Mutating an antibody Fv against a carrier domain-containing protein

The starting design was an antibody Fv modelled across the helices and loops of its target, a carrier domain-containing protein.

Target sequence: MTTALAGTAEFRTLLEEELGLYLEEEDLDRPLDDFPDWDSVLLLRLVTVVERVVGRRIPVADLLEVRTFRQMHQVVTEP

Starting design: VH: QVQLVQSGAEVKKPGSSVKVSCKASGGTLDIHVDSWVRQAPGQGLEYLGYIFSHVDFTNYNEKFKGRVTITADKSTSTAYMELSSLRSEDTAVYYCARLITSDDKDIPEKEVWGQGTMVTVSS VL: DVVMTQSPLSLPVTLGQPASISCRSSQSRLRSQASKGLNWFQQRPGQSPRRLIYKVSNRASGVPDRFSGSGSGTDFTLKISRVEAEDVGVYYCMQMVQGTRTFGQGTKLEIK

This is the structural model for those sequences.
Amino acid sequence: MTTALAGTAEFRTLLEEELGLYLEEEDLDRPLDDFPDWDSVLLLRLVTVVERVVGRRIPVADLLEVRTFRQMHQVVTEP
Amino acid sequence: QVQLVQSGAEVKKPGSSVKVSCKASGGTLDIHVDSWVRQAPGQGLEYLGYIFSHVDFTNYNEKFKGRVTITADKSTSTAYMELSSLRSEDTAVYYCARLITSDDKDIPEKEVWGQGTMVTVSS
Amino acid sequence: DVVMTQSPLSLPVTLGQPASISCRSSQSRLRSQASKGLNWFQQRPGQSPRRLIYKVSNRASGVPDRFSGSGSGTDFTLKISRVEAEDVGVYYCMQMVQGTRTFGQGTKLEIK
Repeated sequence: MTTALAGTAEFRTLLEEELGLYLEEEDLDRPLDDFPDWDSVLLLRLVTVVERVVGRRIPVADLLEVRTFRQMHQVVTEP
Repeated sequence: QVQLVQSGAEVKKPGSSVKVSCKASGGTLDIHVDSWVRQAPGQGLEYLGYIFSHVDFTNYNEKFKGRVTITADKSTSTAYMELSSLRSEDTAVYYCARLITSDDKDIPEKEVWGQGTMVTVSS
Repeated sequence: DVVMTQSPLSLPVTLGQPASISCRSSQSRLRSQASKGLNWFQQRPGQSPRRLIYKVSNRASGVPDRFSGSGSGTDFTLKISRVEAEDVGVYYCMQMVQGTRTFGQGTKLEIK
């Protein structure tokens, strides 16, 4: 049994393929403000795509509080 | 090394459907993005869609939405592309491919193509 | 809705000479990261396609350094510094944007 998007490689692949956001593993720990392409439009698309992948609602309020993509990954993989 | 082996050539009548298989063997299965591309005789490449086979997530080219269905069977490491309501212009070689753009060194097989499957739709 | 336009569509080149292929995306300058989804593929006669360049300028494994990619925004270029006989084939750009993947029409490279 494997949790969808459990690995950061899966998460980065999803960001690349669906959002056009090309991150290296090291970028996951940088402040979101370092990524000027990241905005509310991409956040809405991320929620849409991840909910289809994981099959459940994602807590958008928690996503608004994250400061890095690694924290974002943790939010989307929590049961 | 990952290899993608496709099912054999098919001859179909207009209005029918075709289902092409793509079996992955060898390598790791950590991330599986199975893209489908076709090429009509003497023509360029055309993207159909893809599947993240681990989670059955699909994304289709709008041109083919409603006619194309991409699925995967994780237990057999096999992806399928089904195209319905066939027309003569659907005559093409159909490829499956693993196309990963990440530079992550832990993903060793970033590009693999199947051998292609000729589908002929005779009018 | 994204269209990739290649130029030229036919490219006869003398062996040892440089070649240049351009690719323009109808997807305008919306996001700088989105332009990074530009790939170049080579298809030799009778073969499956092979990726040459990903993320605009990165050479795929095993691709000779005479191949280079460049560009930004909507305009991209593949260059071959010195054309060799094995370079005969059709070259395609492809852009990956927000789940959409679109090939250019192809450029047929021939030795004249």

Every structure here was predicted, and every binding outcome was computed from those structures rather than measured. Numbering is sequential along each chain. Binder residues are marked VH or VL, and unmarked residues belong to the target.

VH Phe52, VH Val55 and VH Phe57 covered a largely hydrophobic patch around Leu14, Val49 and Val53. Beside it, VH Tyr50 hydrogen-bonded to Glu18 and VL Arg101 formed a salt bridge with Glu17, while CDR-L1 lay against Tyr22, Asp37 and Asp39. Each step mutated the best design so far, called the parent sequence, and was compared with it.

1. VH p.Asn59Arg replaced a CDR-H2 asparagine that hydrogen-bonded to Glu18. Predicted binding was improved, and the mutation was kept. The arginine lay against Glu18 and formed a salt bridge with it. In this background, that pairing probably outweighed the nearby positive charges of Arg45 and Arg52 and the loss of a bridge between VL Lys55 and Glu16.

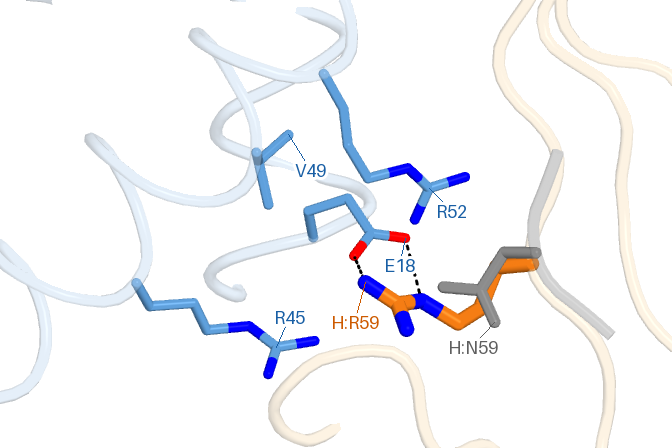
VH p.Asn59Arg is shown with the old side chain in gray, the new one in orange, and target Glu18, Arg45, Val49 and Arg52 in blue. Here and below, any dashes link polar atoms that lie close in one sampled model; some don't hold up in repeat predictions, and the text doesn't count them.

2. VH p.Val55His + VH p.Lys105Arg changed a valine resting on Leu5, Glu10 and Val53, and a CDR-H3 lysine that grazed Glu26. The pair came out behind in the prediction and was dropped. The variant could not be placed reliably on the target. A polar histidine may suit the mostly hydrophobic site poorly, but neither mutation was tested alone.

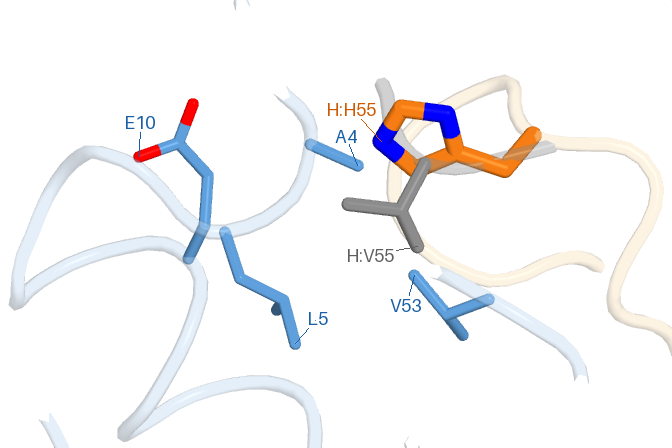
VH p.Val55His is overlaid on the parent's pose, near target Ala4, Leu5, Glu10 and Val53.

3. VH p.Tyr50Arg + VL p.Gln33Leu replaced a tyrosine that touched Glu17 and hydrogen-bonded to Glu18, and a CDR-L1 glutamine lying against Asp37. Predicted binding was reduced, so the parent sequence stood. The arginine bridged both glutamates, while the leucine kept a backbone bond to Asp37 and reached Leu21. These favorable-looking contacts did not explain the decline.

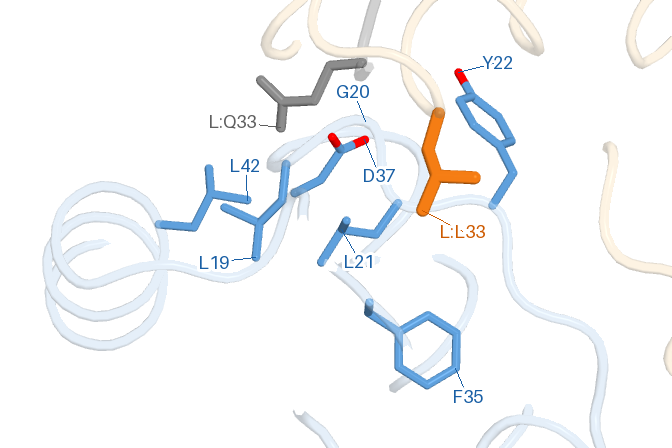
VL p.Gln33Leu is shown among target residues including Leu21, Tyr22 and Asp37.

4. VH p.Phe57Trp + VL p.Arg101Ser altered the ring seated among Glu18, Val49, Arg52 and Val53, and the CDR-L3 arginine paired with Glu17. The combination was predicted to diminish binding sharply and was discarded. No dependable pose emerged. Tryptophan may have been too bulky, and serine could not supply a salt bridge, so either or both could have been responsible.

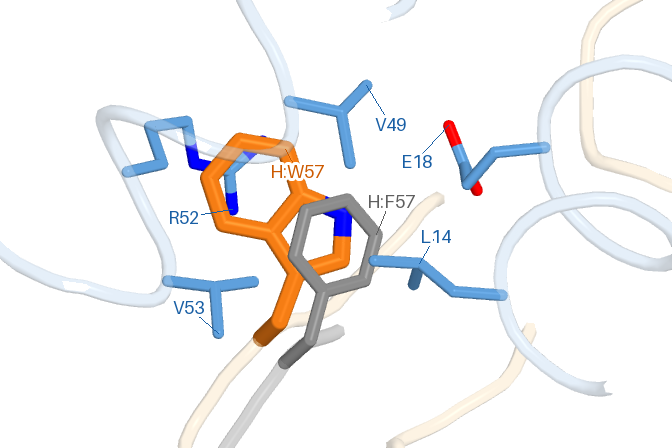
VH p.Phe57Trp is superimposed on the parent's pose, with target Leu14, Glu18, Val49, Arg52 and Val53.

5. VH p.Arg59Lys + VH p.Thr101Glu exchanged the arginine bridging Glu18 and a CDR-H3 threonine hydrogen-bonded to Thr13. This variant came out far behind in the prediction and was set aside. Its placement was too uncertain to assign contacts. Since lysine preserved the charge, adding glutamate near an acidic helix seemed the likelier cause, although the two effects were not separated.

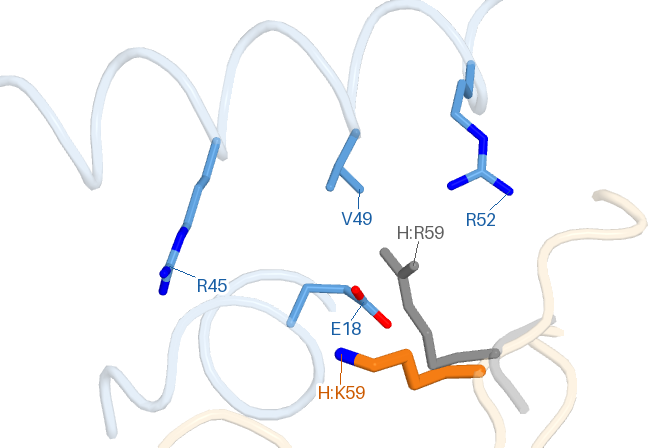
VH p.Arg59Lys appears beside target Glu18, Arg45, Val49 and Arg52.

6. VH p.Asp103Arg + VL p.Met96Leu changed a CDR-H3 aspartate that brushed Ala9 and a CDR-L3 methionine in faint contact with Glu17 and Tyr22. Together they were predicted to boost binding, and both were carried forward. The arginine rested on Ala9 and made a backbone hydrogen bond to Arg12, while the leucine settled against Glu17. Closer packing may have offset losses elsewhere, including hydrogen bonds to Thr13 and Arg45.

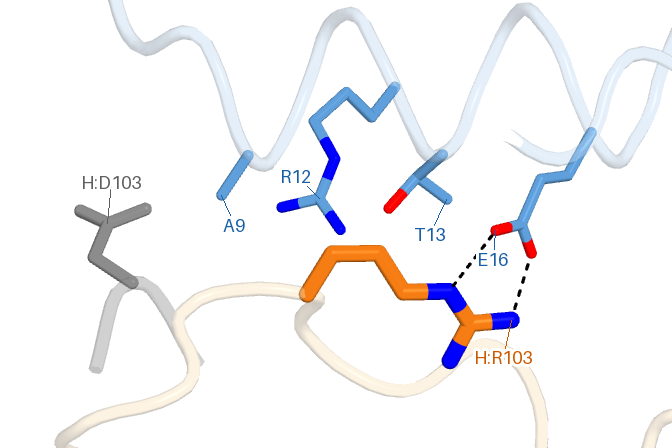
VH p.Asp103Arg is shown near target Ala9, Arg12, Thr13 and Glu16, with the earlier binder laid onto the new pose.

7. VH p.Arg59Trp + VH p.Ser102Phe replaced the arginine paired with Glu18 and a CDR-H3 serine with no consistent target contact. Predicted binding was greatly reduced, and neither was kept. The model gave no trustworthy arrangement of the complex. Accommodating large rings may have been the difficulty, perhaps compounded by removing the charge beside Glu18.

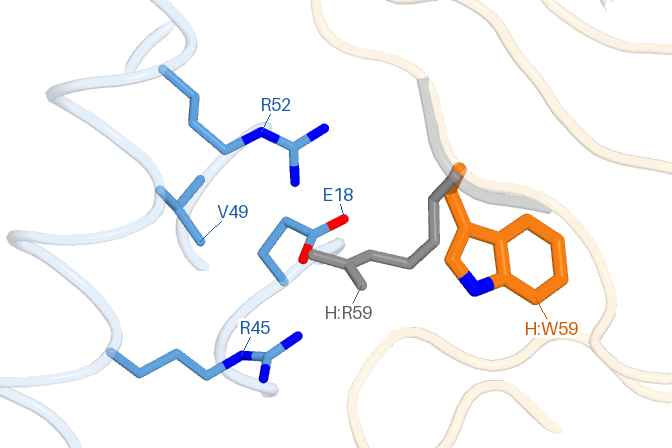
VH p.Arg59Trp is overlaid on the parent's pose, beside target Glu18, Arg45, Val49 and Arg52.

8. VL p.Ser32Tyr + VL p.Gln98Leu changed a serine whose backbone bonded to Asp37 and a CDR-L3 glutamine lying on Arg45. Predicted binding was essentially unchanged, and the parent sequence was retained. The tyrosine met Leu42, and the leucine touched Leu19 and Arg45, with a backbone bond to the latter. Lost hydrogen bonds to Asp37 and a lost bridge to Glu26 may have cancelled these gains.

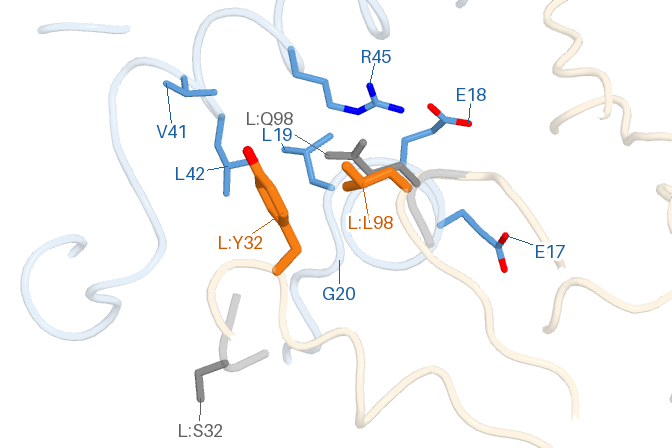
VL p.Ser32Tyr + VL p.Gln98Leu are drawn with target residues including Leu19, Leu42 and Arg45.

9. VH p.Ile100Lys replaced a CDR-H3 isoleucine that only skimmed Thr13 and Glu17. It was predicted to diminish binding severely and was dropped. The lysine found no lasting partner on the target, so direct contacts did little to explain the loss. The isoleucine may have supported the loop's shape, a role poorly suited to a charged side chain.

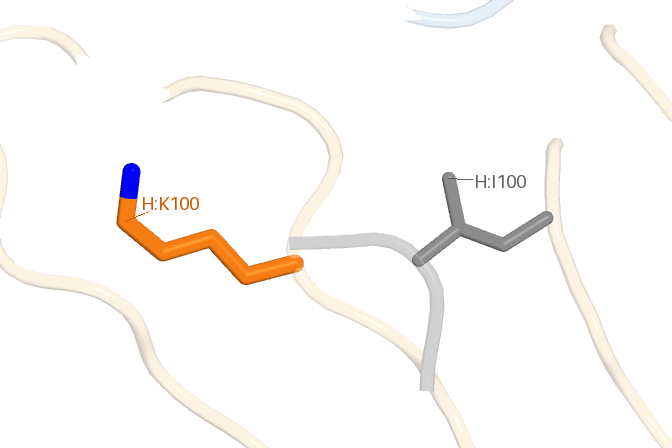
VH p.Ile100Lys is shown with the earlier binder laid onto the new pose and no target residue near enough to draw.

10. VH p.Val55Leu + VL p.Leu96Lys changed a valine that by then contacted just Val53, and the leucine against Glu17. The pair came out ahead in the prediction and entered the parent sequence. VH Leu55 spanned Ala4, Leu5, Glu10, Leu14 and Val53, while VL Lys96 formed a salt bridge with Glu17. Fuller hydrophobic packing and charge pairing were both plausible contributors.

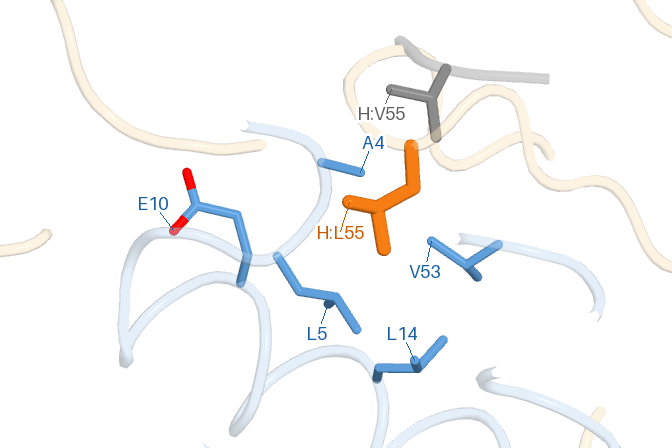
VH p.Val55Leu appears among target Ala4, Leu5, Glu10, Leu14 and Val53, with the earlier binder laid onto the new pose.

11. VH p.Arg59Asn restored the starting residue in place of the arginine bridging Glu18. Predicted binding was about the same, so the arginine stayed. Asparagine both touched and hydrogen-bonded to Glu18 without bringing positive charge near Arg45 and Arg52. The arginine's earlier advantage apparently depended on the surrounding sequence.

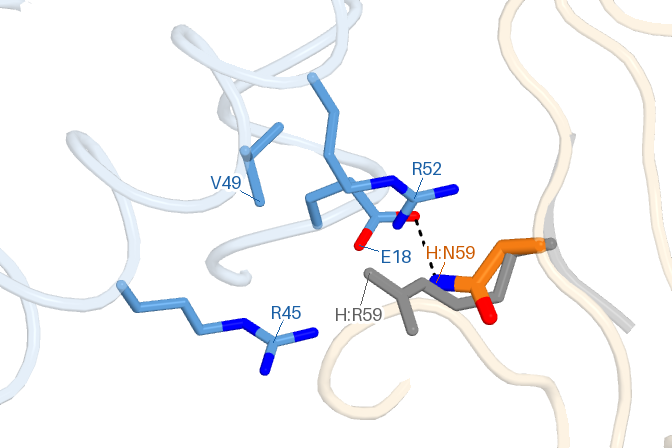
VH p.Arg59Asn is shown with target Glu18, Arg45, Val49 and Arg52.

12. VH p.Thr101Val + VL p.Gln98Tyr replaced a threonine now just grazing Thr13 and a glutamine that lay on Arg45 and bonded to it through the backbone. Predicted binding was improved, and both were kept. The valine still only grazed Thr13, whereas the tyrosine preserved the backbone bond and rested on Leu19. Leucine had also reached Leu19 in step 8 without a net gain, so that contact could not be credited alone.

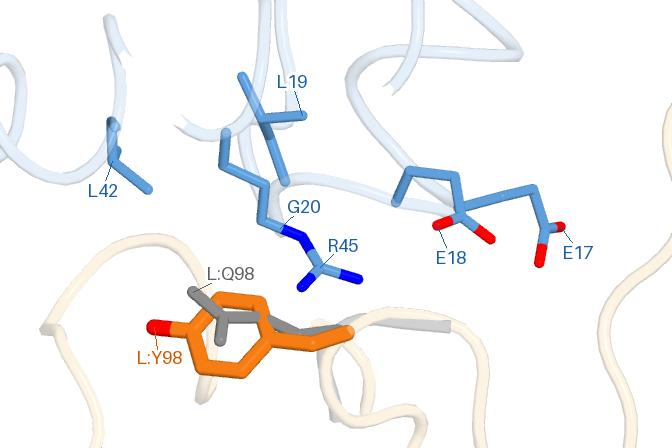
VL p.Gln98Tyr is drawn near target residues including Leu19, Leu42 and Arg45.

13. VL p.Arg31Tyr + VL p.Gly99Arg changed an arginine that engaged Asp37 and Leu42 and bridged Asp39, and a glycine bonded backbone to backbone with Glu17. The variant came out behind in the prediction and was discarded. The tyrosine retained only packing against Asp37, and the new arginine scarcely reached Glu17 or Glu18. Losing the salt bridge and the hydrogen bonds probably contributed.

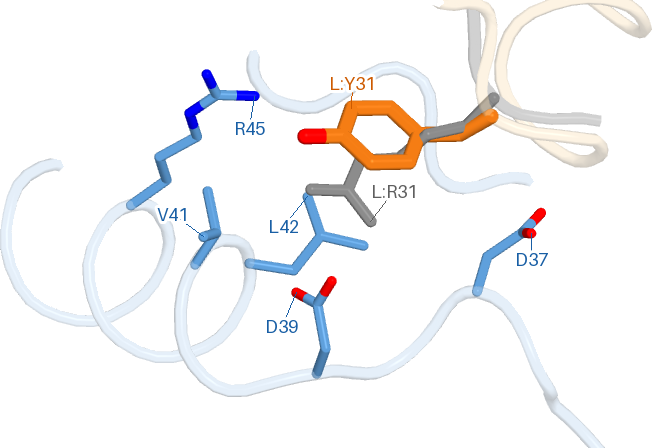
VL p.Arg31Tyr appears beside target Asp37, Asp39, Val41, Leu42 and Arg45.

14. VH p.Arg103Glu reversed the charge of an arginine that had come to pair with Glu10. This left predicted binding roughly unchanged, and the parent sequence stood. The glutamate merely brushed Ala9, and VH His54 and VH Leu55 lost their packing against Glu10. The bridge evidently added little, perhaps because water screened it.

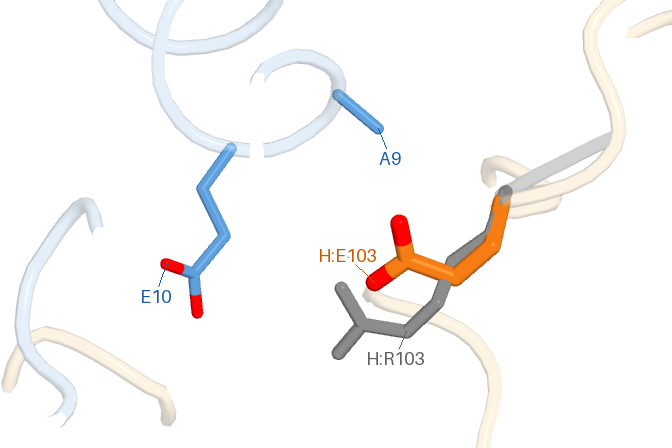
VH p.Arg103Glu is shown near target Ala9 and Glu10.

15. VH p.Tyr50Met + VH p.Thr58Ala replaced the tyrosine hydrogen-bonded to Glu18 and a CDR-H2 threonine whose backbone bonded to Arg52. They were predicted to diminish binding and were not kept. The methionine lay against Glu17, and the alanine hardly met Arg52. The new packing probably failed to make up for the missing hydrogen bonds and the contacts lost at Glu10.

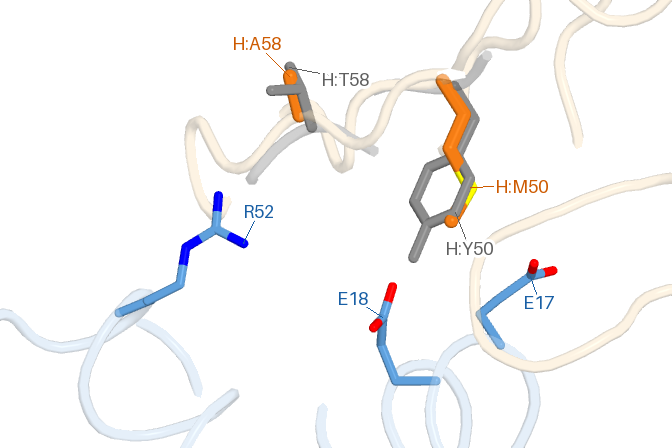
VH p.Tyr50Met + VH p.Thr58Ala are drawn with target Glu17, Glu18 and Arg52.

16. VH p.Phe57Asn + VL p.Tyr98Met exchanged the ring among Glu18, Val49, Arg52 and Val53, and the tyrosine contacting Leu19 and Arg45. Predicted binding was reduced, and both were dropped. The asparagine hydrogen-bonded to Glu18 and Arg52 but packed only against Val53. Because the methionine preserved the tyrosine's contacts, losing the phenylalanine's broad nonpolar surface seemed the likelier cause.

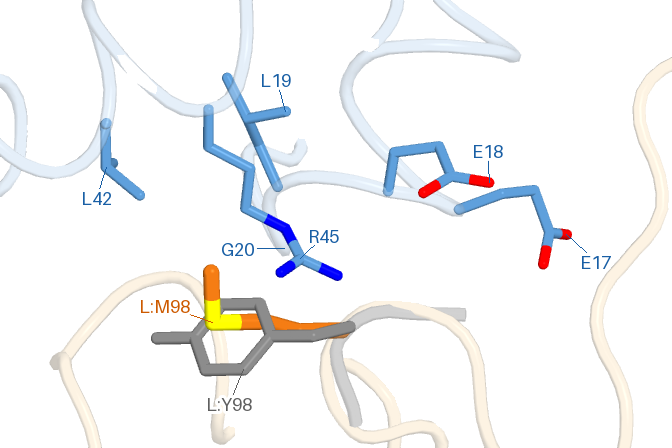
VL p.Tyr98Met appears among target residues including Leu19, Leu42 and Arg45.

17. VH p.Val33Ala + VH p.Leu55Ile changed a CDR-H1 valine lightly touching Thr13 and the leucine spanning Ala4, Leu5, Glu10, Leu14 and Val53. The pair came out behind in the prediction, leaving the parent sequence in place. The alanine made no regular target contact, and the isoleucine kept every partner except Glu10. A small cavity or the altered branching may have loosened the fit.

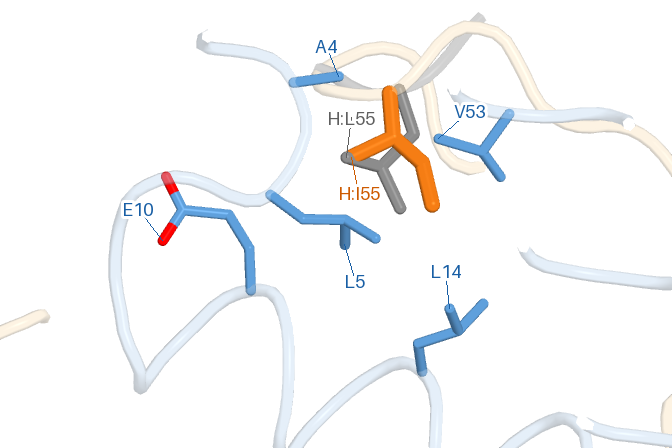
VH p.Leu55Ile is shown with target Ala4, Leu5, Glu10, Leu14 and Val53.

The best design was the one from step 12, which came out far ahead of the start in the prediction and had a confidently modelled interface. It carried VH p.Val55Leu + VH p.Asn59Arg + VH p.Thr101Val + VH p.Asp103Arg + VL p.Met96Lys + VL p.Gln98Tyr.

Final design: VH: QVQLVQSGAEVKKPGSSVKVSCKASGGTLDIHVDSWVRQAPGQGLEYLGYIFSHLDFTRYNEKFKGRVTITADKSTSTAYMELSSLRSEDTAVYYCARLIVSRDKDIPEKEVWGQGTMVTVSS VL: DVVMTQSPLSLPVTLGQPASISCRSSQSRLRSQASKGLNWFQQRPGQSPRRLIYKVSNRASGVPDRFSGSGSGTDFTLKISRVEAEDVGVYYCMQKVYGTRTFGQGTKLEIK

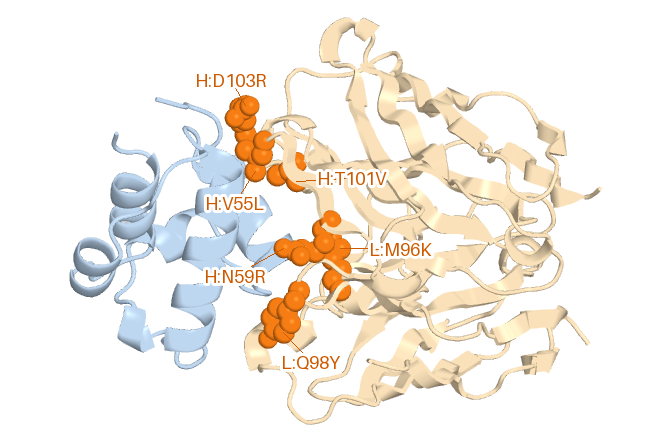
The whole final complex is shown with the target in pale blue, the binder in pale orange, and side chains differing from the start as orange spheres.

Overall, the predictions favored hydrophobic cover for the patch around Leu14, Val49 and Val53, supplied by VH Phe52, VH Leu55 and VH Phe57. They favored positive partners for particular acids, with VL Lys96 and VL Arg101 at Glu17 and VL Arg31 at Asp39. Hydrogen bonds from VH Tyr50 to Glu18 and from the VL Gly99 backbone to Glu17 completed the core, with VL Tyr98 against Leu19. In the later designs, VH position 59 accepted arginine or asparagine, and VH position 103 accepted either charge.

The clearest thing to avoid was lysine in place of VH Ile100. With less certainty, because the mutations came in pairs, the predictions also disfavored tryptophan at VH 57 or 59, polar residues at VH 55 or 57, glutamate at VH 101, and replacing VH Tyr50, VL Arg31, VL Gly99 or VL Arg101. Although this target is acidic, the predictions favored added positive charge only at selected sites, alongside intact hydrophobic packing.